# Substitutions in a nanobody against aminodeoxychorismate/anthranilate synthase component 2

Target sequence: MPLLGICLGHQSIGYAFGGEVVRAERIMHGKVSPVEHDGKTIFAGLPNPFPAGRYHSLLVRPESLPSCLEVSARTAEGEIMGLRHRDYPVEGIQFHPESVLTPQGKRIFRNFLKHIRRKEHG

Starting nanobody (VHH): QVQLVESGGGMVQPGGSLRLSCAASGFTFSDANMSWVRRAPGKGPEWVSYISKDSSQILYADSVKGRFTISRDNAKNTLYLQMNSLKPEDTALYYCARLYYDLSRPPYWGQGTQVTVSS

Predicted starting complex, target first:
């Protein structure tokens, strides 16, 4: 089943597959960060980097990321902002696509829906 | 073998200016997107500015817009940050950061250059 985990859901995906969830060095309360991404799946066609709203005190630790997960987005500080399972249709994003601080957020949801439709027909 | 060497920091009074430089070696500088990141005393890292490999995209944190200007000289393998109208809250260790297109690789930081803004 396709899954997109957002914020807590992203952290849950990281944890469930053997990663660590740790305190962020900077707690984010409605701040915007530029996020670089890999241009694949949910990120197809988005500006690179793009601005994203962040509201979190925890992060998935990059140093202990399990090999079954790949980083799909991150900040210039090295904070993971997106994860993708290499085999299952499971993705997570740490930032909030629904926030007014994330202007491209609706495109992420549309891309996710397009991606799962392709898997159903292909 | 990758090296990033920041310079140009120092002590300056509020309202002053400094120009930071970052000399890059051990990689093809013209293929790398770059950022400046700073770490204030007792705080985690804070992104300051971003410049794409061809300078077609330039971004600034809201706290520095209008005061700082990022630039690069690909022929000299050097990244710059012009800092004007400096404030005490700009006091930090400033790092030049190389960003990898392979997102699983953490950004590579130099050793940093100290900027201290105080009267």
């Amino acid at each position: 089943m396709p899954l997109l985990g957002i914020c807590l859901g992203h952290q849950s995906i990281g944890y469930a597959f053997g990663g660590e969830v740790v305190r962020a060095e900077r707690i984010m309360h409605g701040k915007v960060s530029p996020v670089e991404h890999d241009g694949k799946t949910i990120f197809a066609g988005l500006p690179n980097p793009f601005p994203a709203g962040r509201y979190h005190s925890l992060l998935v630790r990059p140093e202990s990321l399990p090999s079954c997960l790949e980083v799909s987005a991150r900040t210039a500080e090295g904070e993971i902002m997106g994860l993708r399972h290499r085999d299952y249709p499971v993705e997570g994003i740490q930032f909030h696509p629904e926030s007014v601080l994330t202007p491209q957020g609706k495109r992420i949801f549309r891309n996710f829906l397009k991606h799962i439709r392709r898997k159903e027909h292909g | 073998q990758v090296q990033l060497v920041e310079s140009g920091g120092g002590m300056v009074q509020p309202g002053g200016s400094l120009r930071l430089s970052c000399a890059a070696s051990g990689f093809t500088f013209s293929d790398a997107n770059m950022s400046w990141v700073r770490r204030a005393p007792g705080k985690g890292p804070e992104w300051v500015s971003y410049i794409s490999k061809d300078s077609s995209q330039i971004l600034y944190a809201d706290s520095v817009k209008g005061r700082f200007t990022i630039s690069r000289d690909n022929a000299k393998n050097t990244l710059y940050l012009q800092m004007n109208s400096l404030k005490p809250e700009d006091t930090a260790l400033y790092y030049c950061a190389r960003l990898y297109y392979d997102l699983s690789r953490p950004p590579y930081w130099g050793q940093g250059t100290q900027v201290t803004v105080s009267s």

The target was a bacterial aminodeoxychorismate/anthranilate synthase component 2. Every structure and binding outcome described here was computed, not measured. Residues are numbered sequentially along each chain, without an antibody numbering scheme.

The site combined strand residues of the target, including P34, E36, H37 and V71 to R74, with loop residues such as E25, R26, D38, P49 and A76 to G78. In the starting model, the binder's CDR3 lay along the stretch from V71 to G78, CDR1 reached target E36, and CDR2 rested on target P49. Framework residues met target E25, R26, P34, A76 and E77. Each round made one substitution in the current lead, the best design up to that point.

## Round 1: S104D

Modeling suggested that, upon S104D in CDR3, the binder lost much of its affinity. The serine had only grazed target V71, and the aspartate variant could not be placed reliably on the target. A negative charge may have been unwelcome near target E70. The starting design remained the lead.

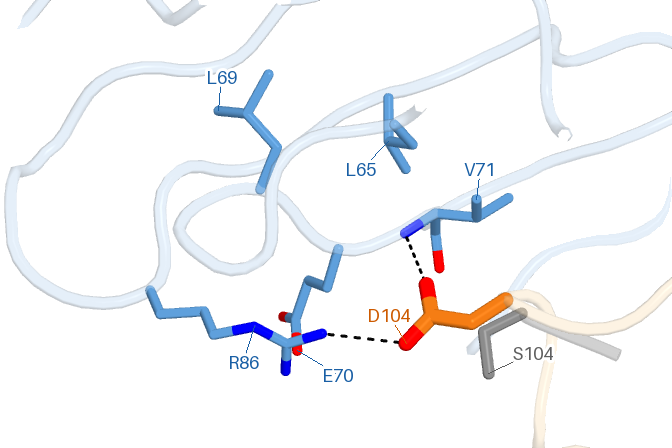
S104D, with the old side chain in gray, the new one in orange, and target residues including E70, V71 and R86 in blue. These views use one predicted model apiece and draw its polar contacts as dashes; a bond that most other predictions lack is treated as absent in the text.

## Round 2: S104P

At the same position, S104P was predicted to weaken binding severely. Serine's light touch on target V71 gave way to a complex with no dependable arrangement. Proline restricts the backbone and cannot donate a hydrogen bond, and either property might have been responsible. It was discarded.

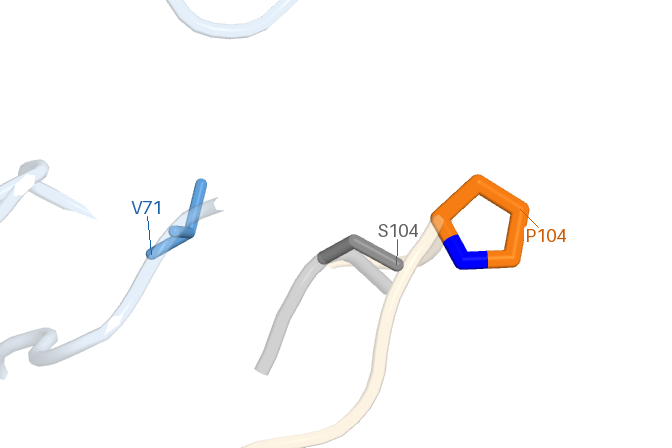
S104P beside target V71.

## Round 3: N33Q

With N33Q in CDR1, the binder fell far below the current lead in the predictions. The asparagine had hydrogen-bonded to target E36, whereas the variant found no convincing fit. Glutamine carries the same amide one methylene farther out, which suggested that reach mattered here. N33 was kept.

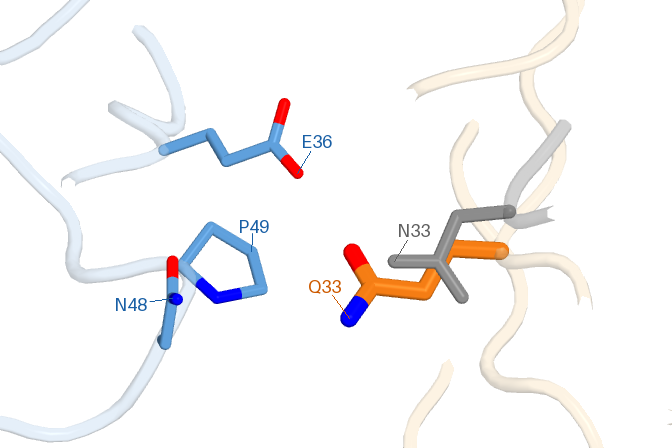
N33Q with target E36, N48 and P49.

## Round 4: S104N

The models indicated that the binder gained affinity upon S104N. Where serine had merely brushed target V71, asparagine formed a hydrogen bond to its backbone. A neutral amide can donate to an exposed carbonyl, probably reaching farther than serine and doing what charged aspartate and proline could not. This variant became the lead.

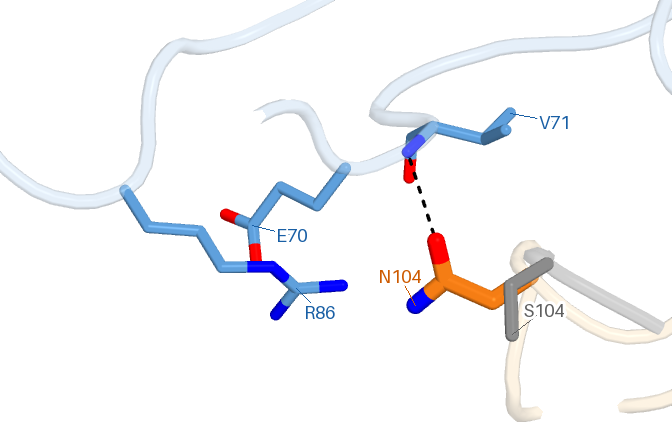
S104N with target E70, V71 and R86.

## Round 5: N104I

The CDR3 substitution N104I sharply weakened predicted binding. Isoleucine removed the amide at the position that had bonded to target V71, and no trustworthy complex emerged. Since the two side chains are similar in size, polarity or the lack of β-branching probably explained asparagine's advantage. N104 stayed.

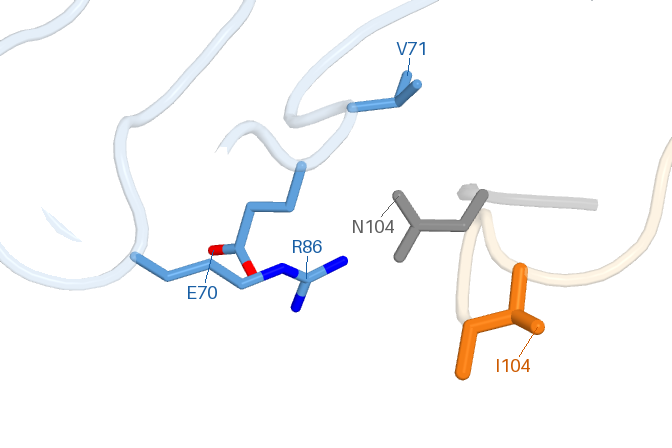
N104I with target E70, V71 and R86.

## Round 6: Q57T

Carrying Q57T in CDR2, the binder was predicted to outperform the current lead. Glutamine had skimmed target N48 and P49, and threonine made no persistent contact at all.

Elsewhere, binder Y100 gained packing against target E36 and R74 and a hydrogen bond to the backbone of T75. Packing was lost between binder W47 and target E77, binder L103 and target E36, and binder P107 and target R74. The benefit thus appeared indirect, perhaps because a shorter side chain let the nanobody settle differently. Q57T was carried forward with S104N.

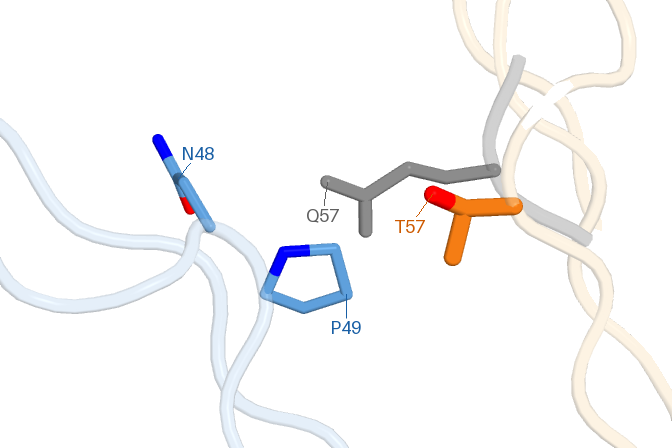
Q57T with target N48 and P49.

## Round 7: Y100W

Modeling pointed to a large loss of affinity upon Y100W in CDR3. The tyrosine had lain against target E36, R74 and T75, hydrogen-bonding to the backbones of T75 and G78 and, through its own backbone, to E36. The tryptophan variant had no reliable binding mode. A larger ring system without the hydroxyl was probably unable to preserve this network, and Y100 was retained.

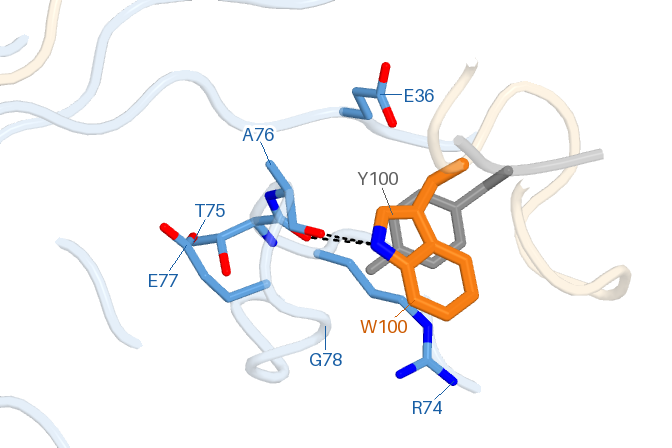
Y100W with target E36 and R74 to G78.

## Round 8: L103P

Farther along CDR3, L103P was computed to weaken binding greatly. Proline kept leucine's contacts with target H37, D38, V71, S72 and A73, as well as the backbone hydrogen bond to R74, but no longer packed against that arginine.

Binder Y100 also lost its packing on target E36 and R74 and its bond to T75. New contacts from binder N104 and P107 did not compensate. The shorter, more rigid residue seemed to have shifted the loop, so the lead kept leucine.

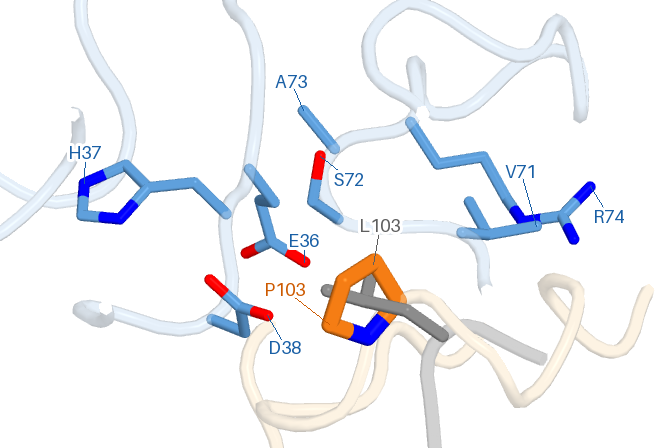
L103P with target E36 to D38 and V71 to R74.

## Round 9: R105L

With R105L in CDR3, the modelled binder performed much like the current lead. Arginine and leucine each made only glancing contact with target R74, suggesting that the charge at this position contributed little. The substitution was not adopted.

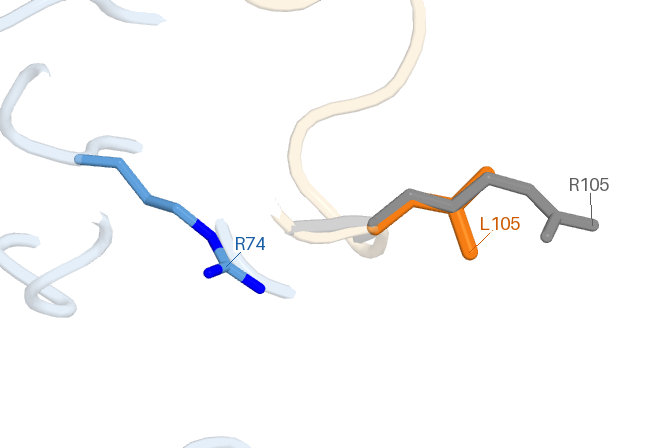
R105L beside target R74.

## Round 10: P106Y

The calculations suggested that the binder lost affinity upon P106Y in CDR3. Proline had scarcely met target R74, while tyrosine extended to target P62 and E63, packing on both and hydrogen-bonding to E63, including its backbone. However, binder Y100 lost its bond to the backbone of target G78. That loss, or the removal of proline's rigidity, may have outweighed the added contacts. P106 remained.

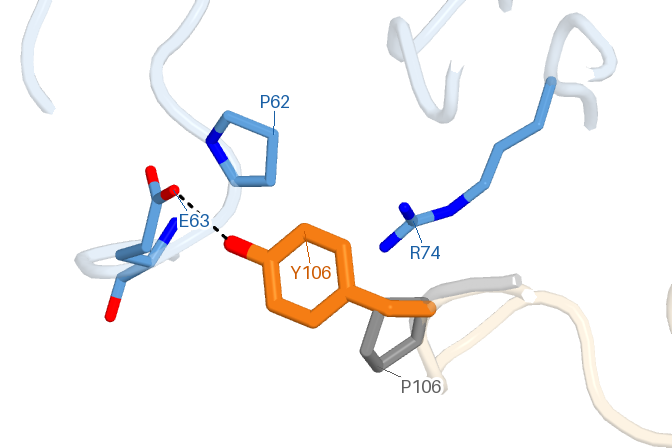
P106Y with target P62, E63 and R74.

## Round 11: L59I

The CDR2 substitution L59I left predicted binding essentially as it was. Leucine had lightly touched target P34 and P49, and isoleucine grazed P49 alone. So marginal a contact apparently tolerated a change in branching. The lead was unchanged.

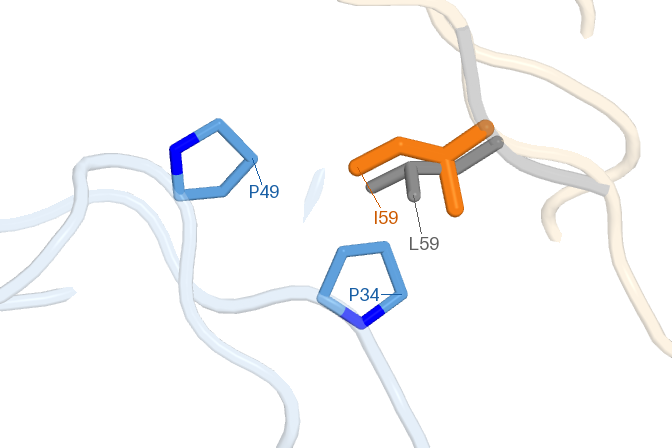
L59I with target P34 and P49.

## Round 12: A32Y

Bearing A32Y in CDR1, the binder outranked the current lead in the predictions. Neither alanine nor tyrosine held a lasting contact with the target, so the contacts did not explain the gain. An effect on the nanobody's own loops was possible but unproven. A32Y joined Q57T and S104N in the lead.

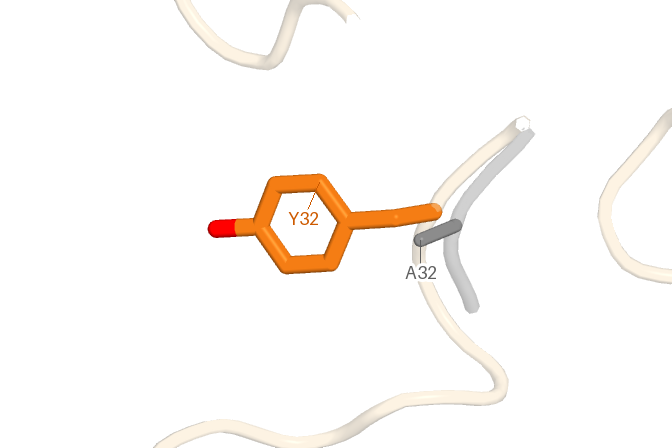
A32Y, with no target residue near enough to be drawn.

## Round 13: Y100R

Upon Y100R in CDR3, modelled affinity dropped steeply. Tyrosine's network with target E36, R74, T75 and G78 shrank to a faint contact with E36, despite arginine's complementary charge. Binder W47 and L103 lost their packing on target A76 and R74 respectively, and gains by binder P107 and W109 did not make up for it. A flexible cation was probably a poor replacement for a flat ring beside target R74. The variant was set aside.

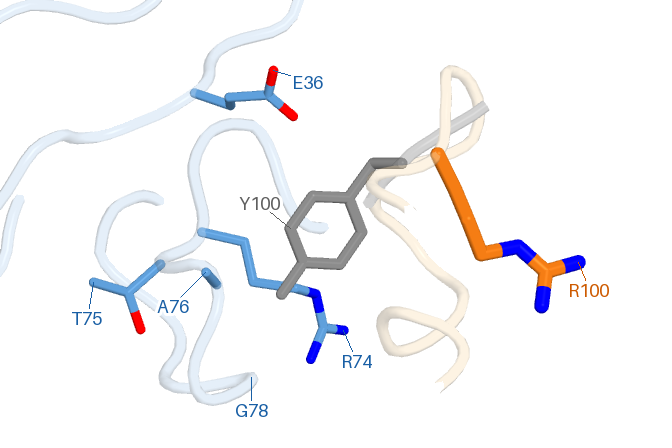
Y100R with target E36, R74, T75, A76 and G78.

## Round 14: Y100W with Y32 present

Made in the lead that now carried Y32, Y100W was again predicted to weaken binding severely. This time the complex could be placed, but tryptophan only brushed target E36 and reproduced none of tyrosine's hydrogen bonds. Binder W47 and L103 lost the same packing as with arginine, although binder P107 gained contact with target A76. Aromatic character alone appeared insufficient, and tyrosine stayed.

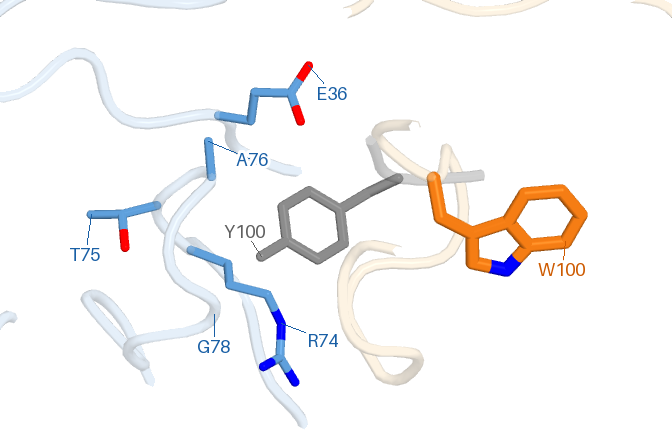
Y100W with target E36, R74, T75, A76 and G78.

## Round 15: Y50K

With Y50K in CDR2, the binder was predicted to underperform the current lead by a wide margin. Tyrosine had rested on target P49, and the lysine variant yielded no credible placement. Aromatic rings stack well against proline, and a mobile, charged chain presumably offered no equivalent surface. Y50 was kept.

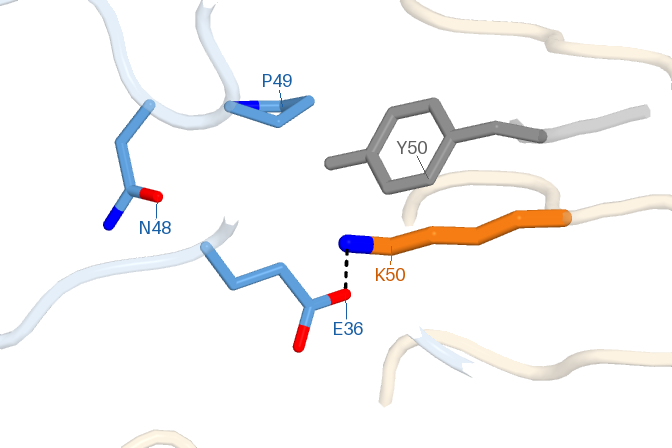
Y50K with target E36, N48 and P49.

## Round 16: L99Y

Modeling suggested that L99Y in CDR3 cost the binder affinity. Like leucine, tyrosine packed against target E36 and A76, but binder N33 lost its hydrogen bond to E36 and binder W47 its contact with A76. New hydrogen bonds joined the backbone of binder G44 to target R26, and binder W109 to the backbone of target A76. The larger ring may have crowded neighbors whose contacts mattered more, and it was not adopted.

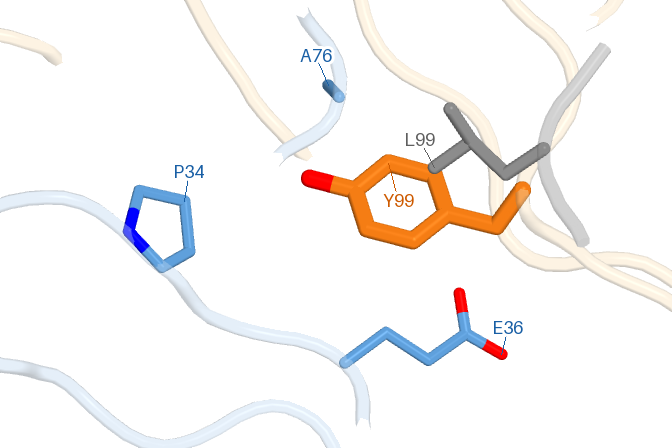
L99Y with target P34, E36 and A76.

## The design with A32Y, Q57T and S104N

The best design overall was the lead from round 12. It ranked far above the start in predicted binding, and its interface was modelled with moderate confidence.

Final sequence: QVQLVESGGGMVQPGGSLRLSCAASGFTFSDYNMSWVRRAPGKGPEWVSYISKDSSTILYADSVKGRFTISRDNAKNTLYLQMNSLKPEDTALYYCARLYYDLNRPPYWGQGTQVTVSS

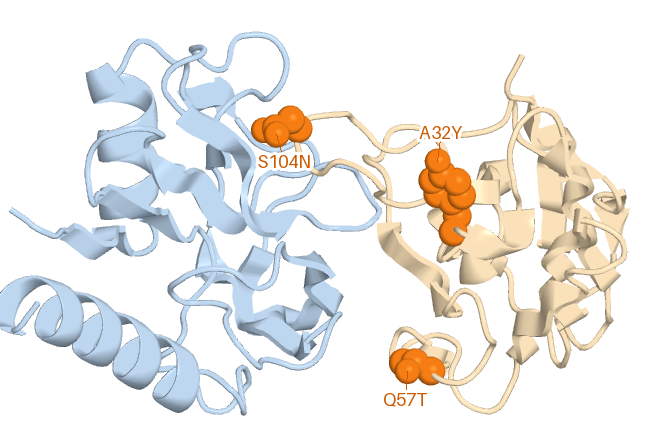
The whole final complex, with the target in pale blue, the binder in pale orange, and the side chains of binder Y32, T57 and N104 as orange spheres.

## What the predictions favored for this target

CDR3 carried the center of the interface. The predictions favored tyrosine at binder position 100, packed against target E36 and R74 and bonded to the backbones of T75 and G78. They preferred leucine at 99 and 103 for nonpolar packing, and asparagine's neutral amide at 104 for the backbone of target V71.

Around this center, they favored a short amide at binder position 33 facing target E36, and an aromatic ring at 50 over target P49. Binder Y32 and T57 helped without steady contact, while positions 59 and 105 tolerated the substitutions tried. The framework supplied a salt bridge from R39 to target E25 and packing through binder V37, P45, E46, W47 and W109, none of which was varied.

The models disfavored aspartate or isoleucine at 104, proline at 103 or 104, larger side chains at 33, 99, 100 and 106, and positive residues in place of Y50 or Y100, despite the site's many acidic residues. New peripheral contacts did not pay when they came at the expense of the hydrogen bonds made by binder Y100 or N33.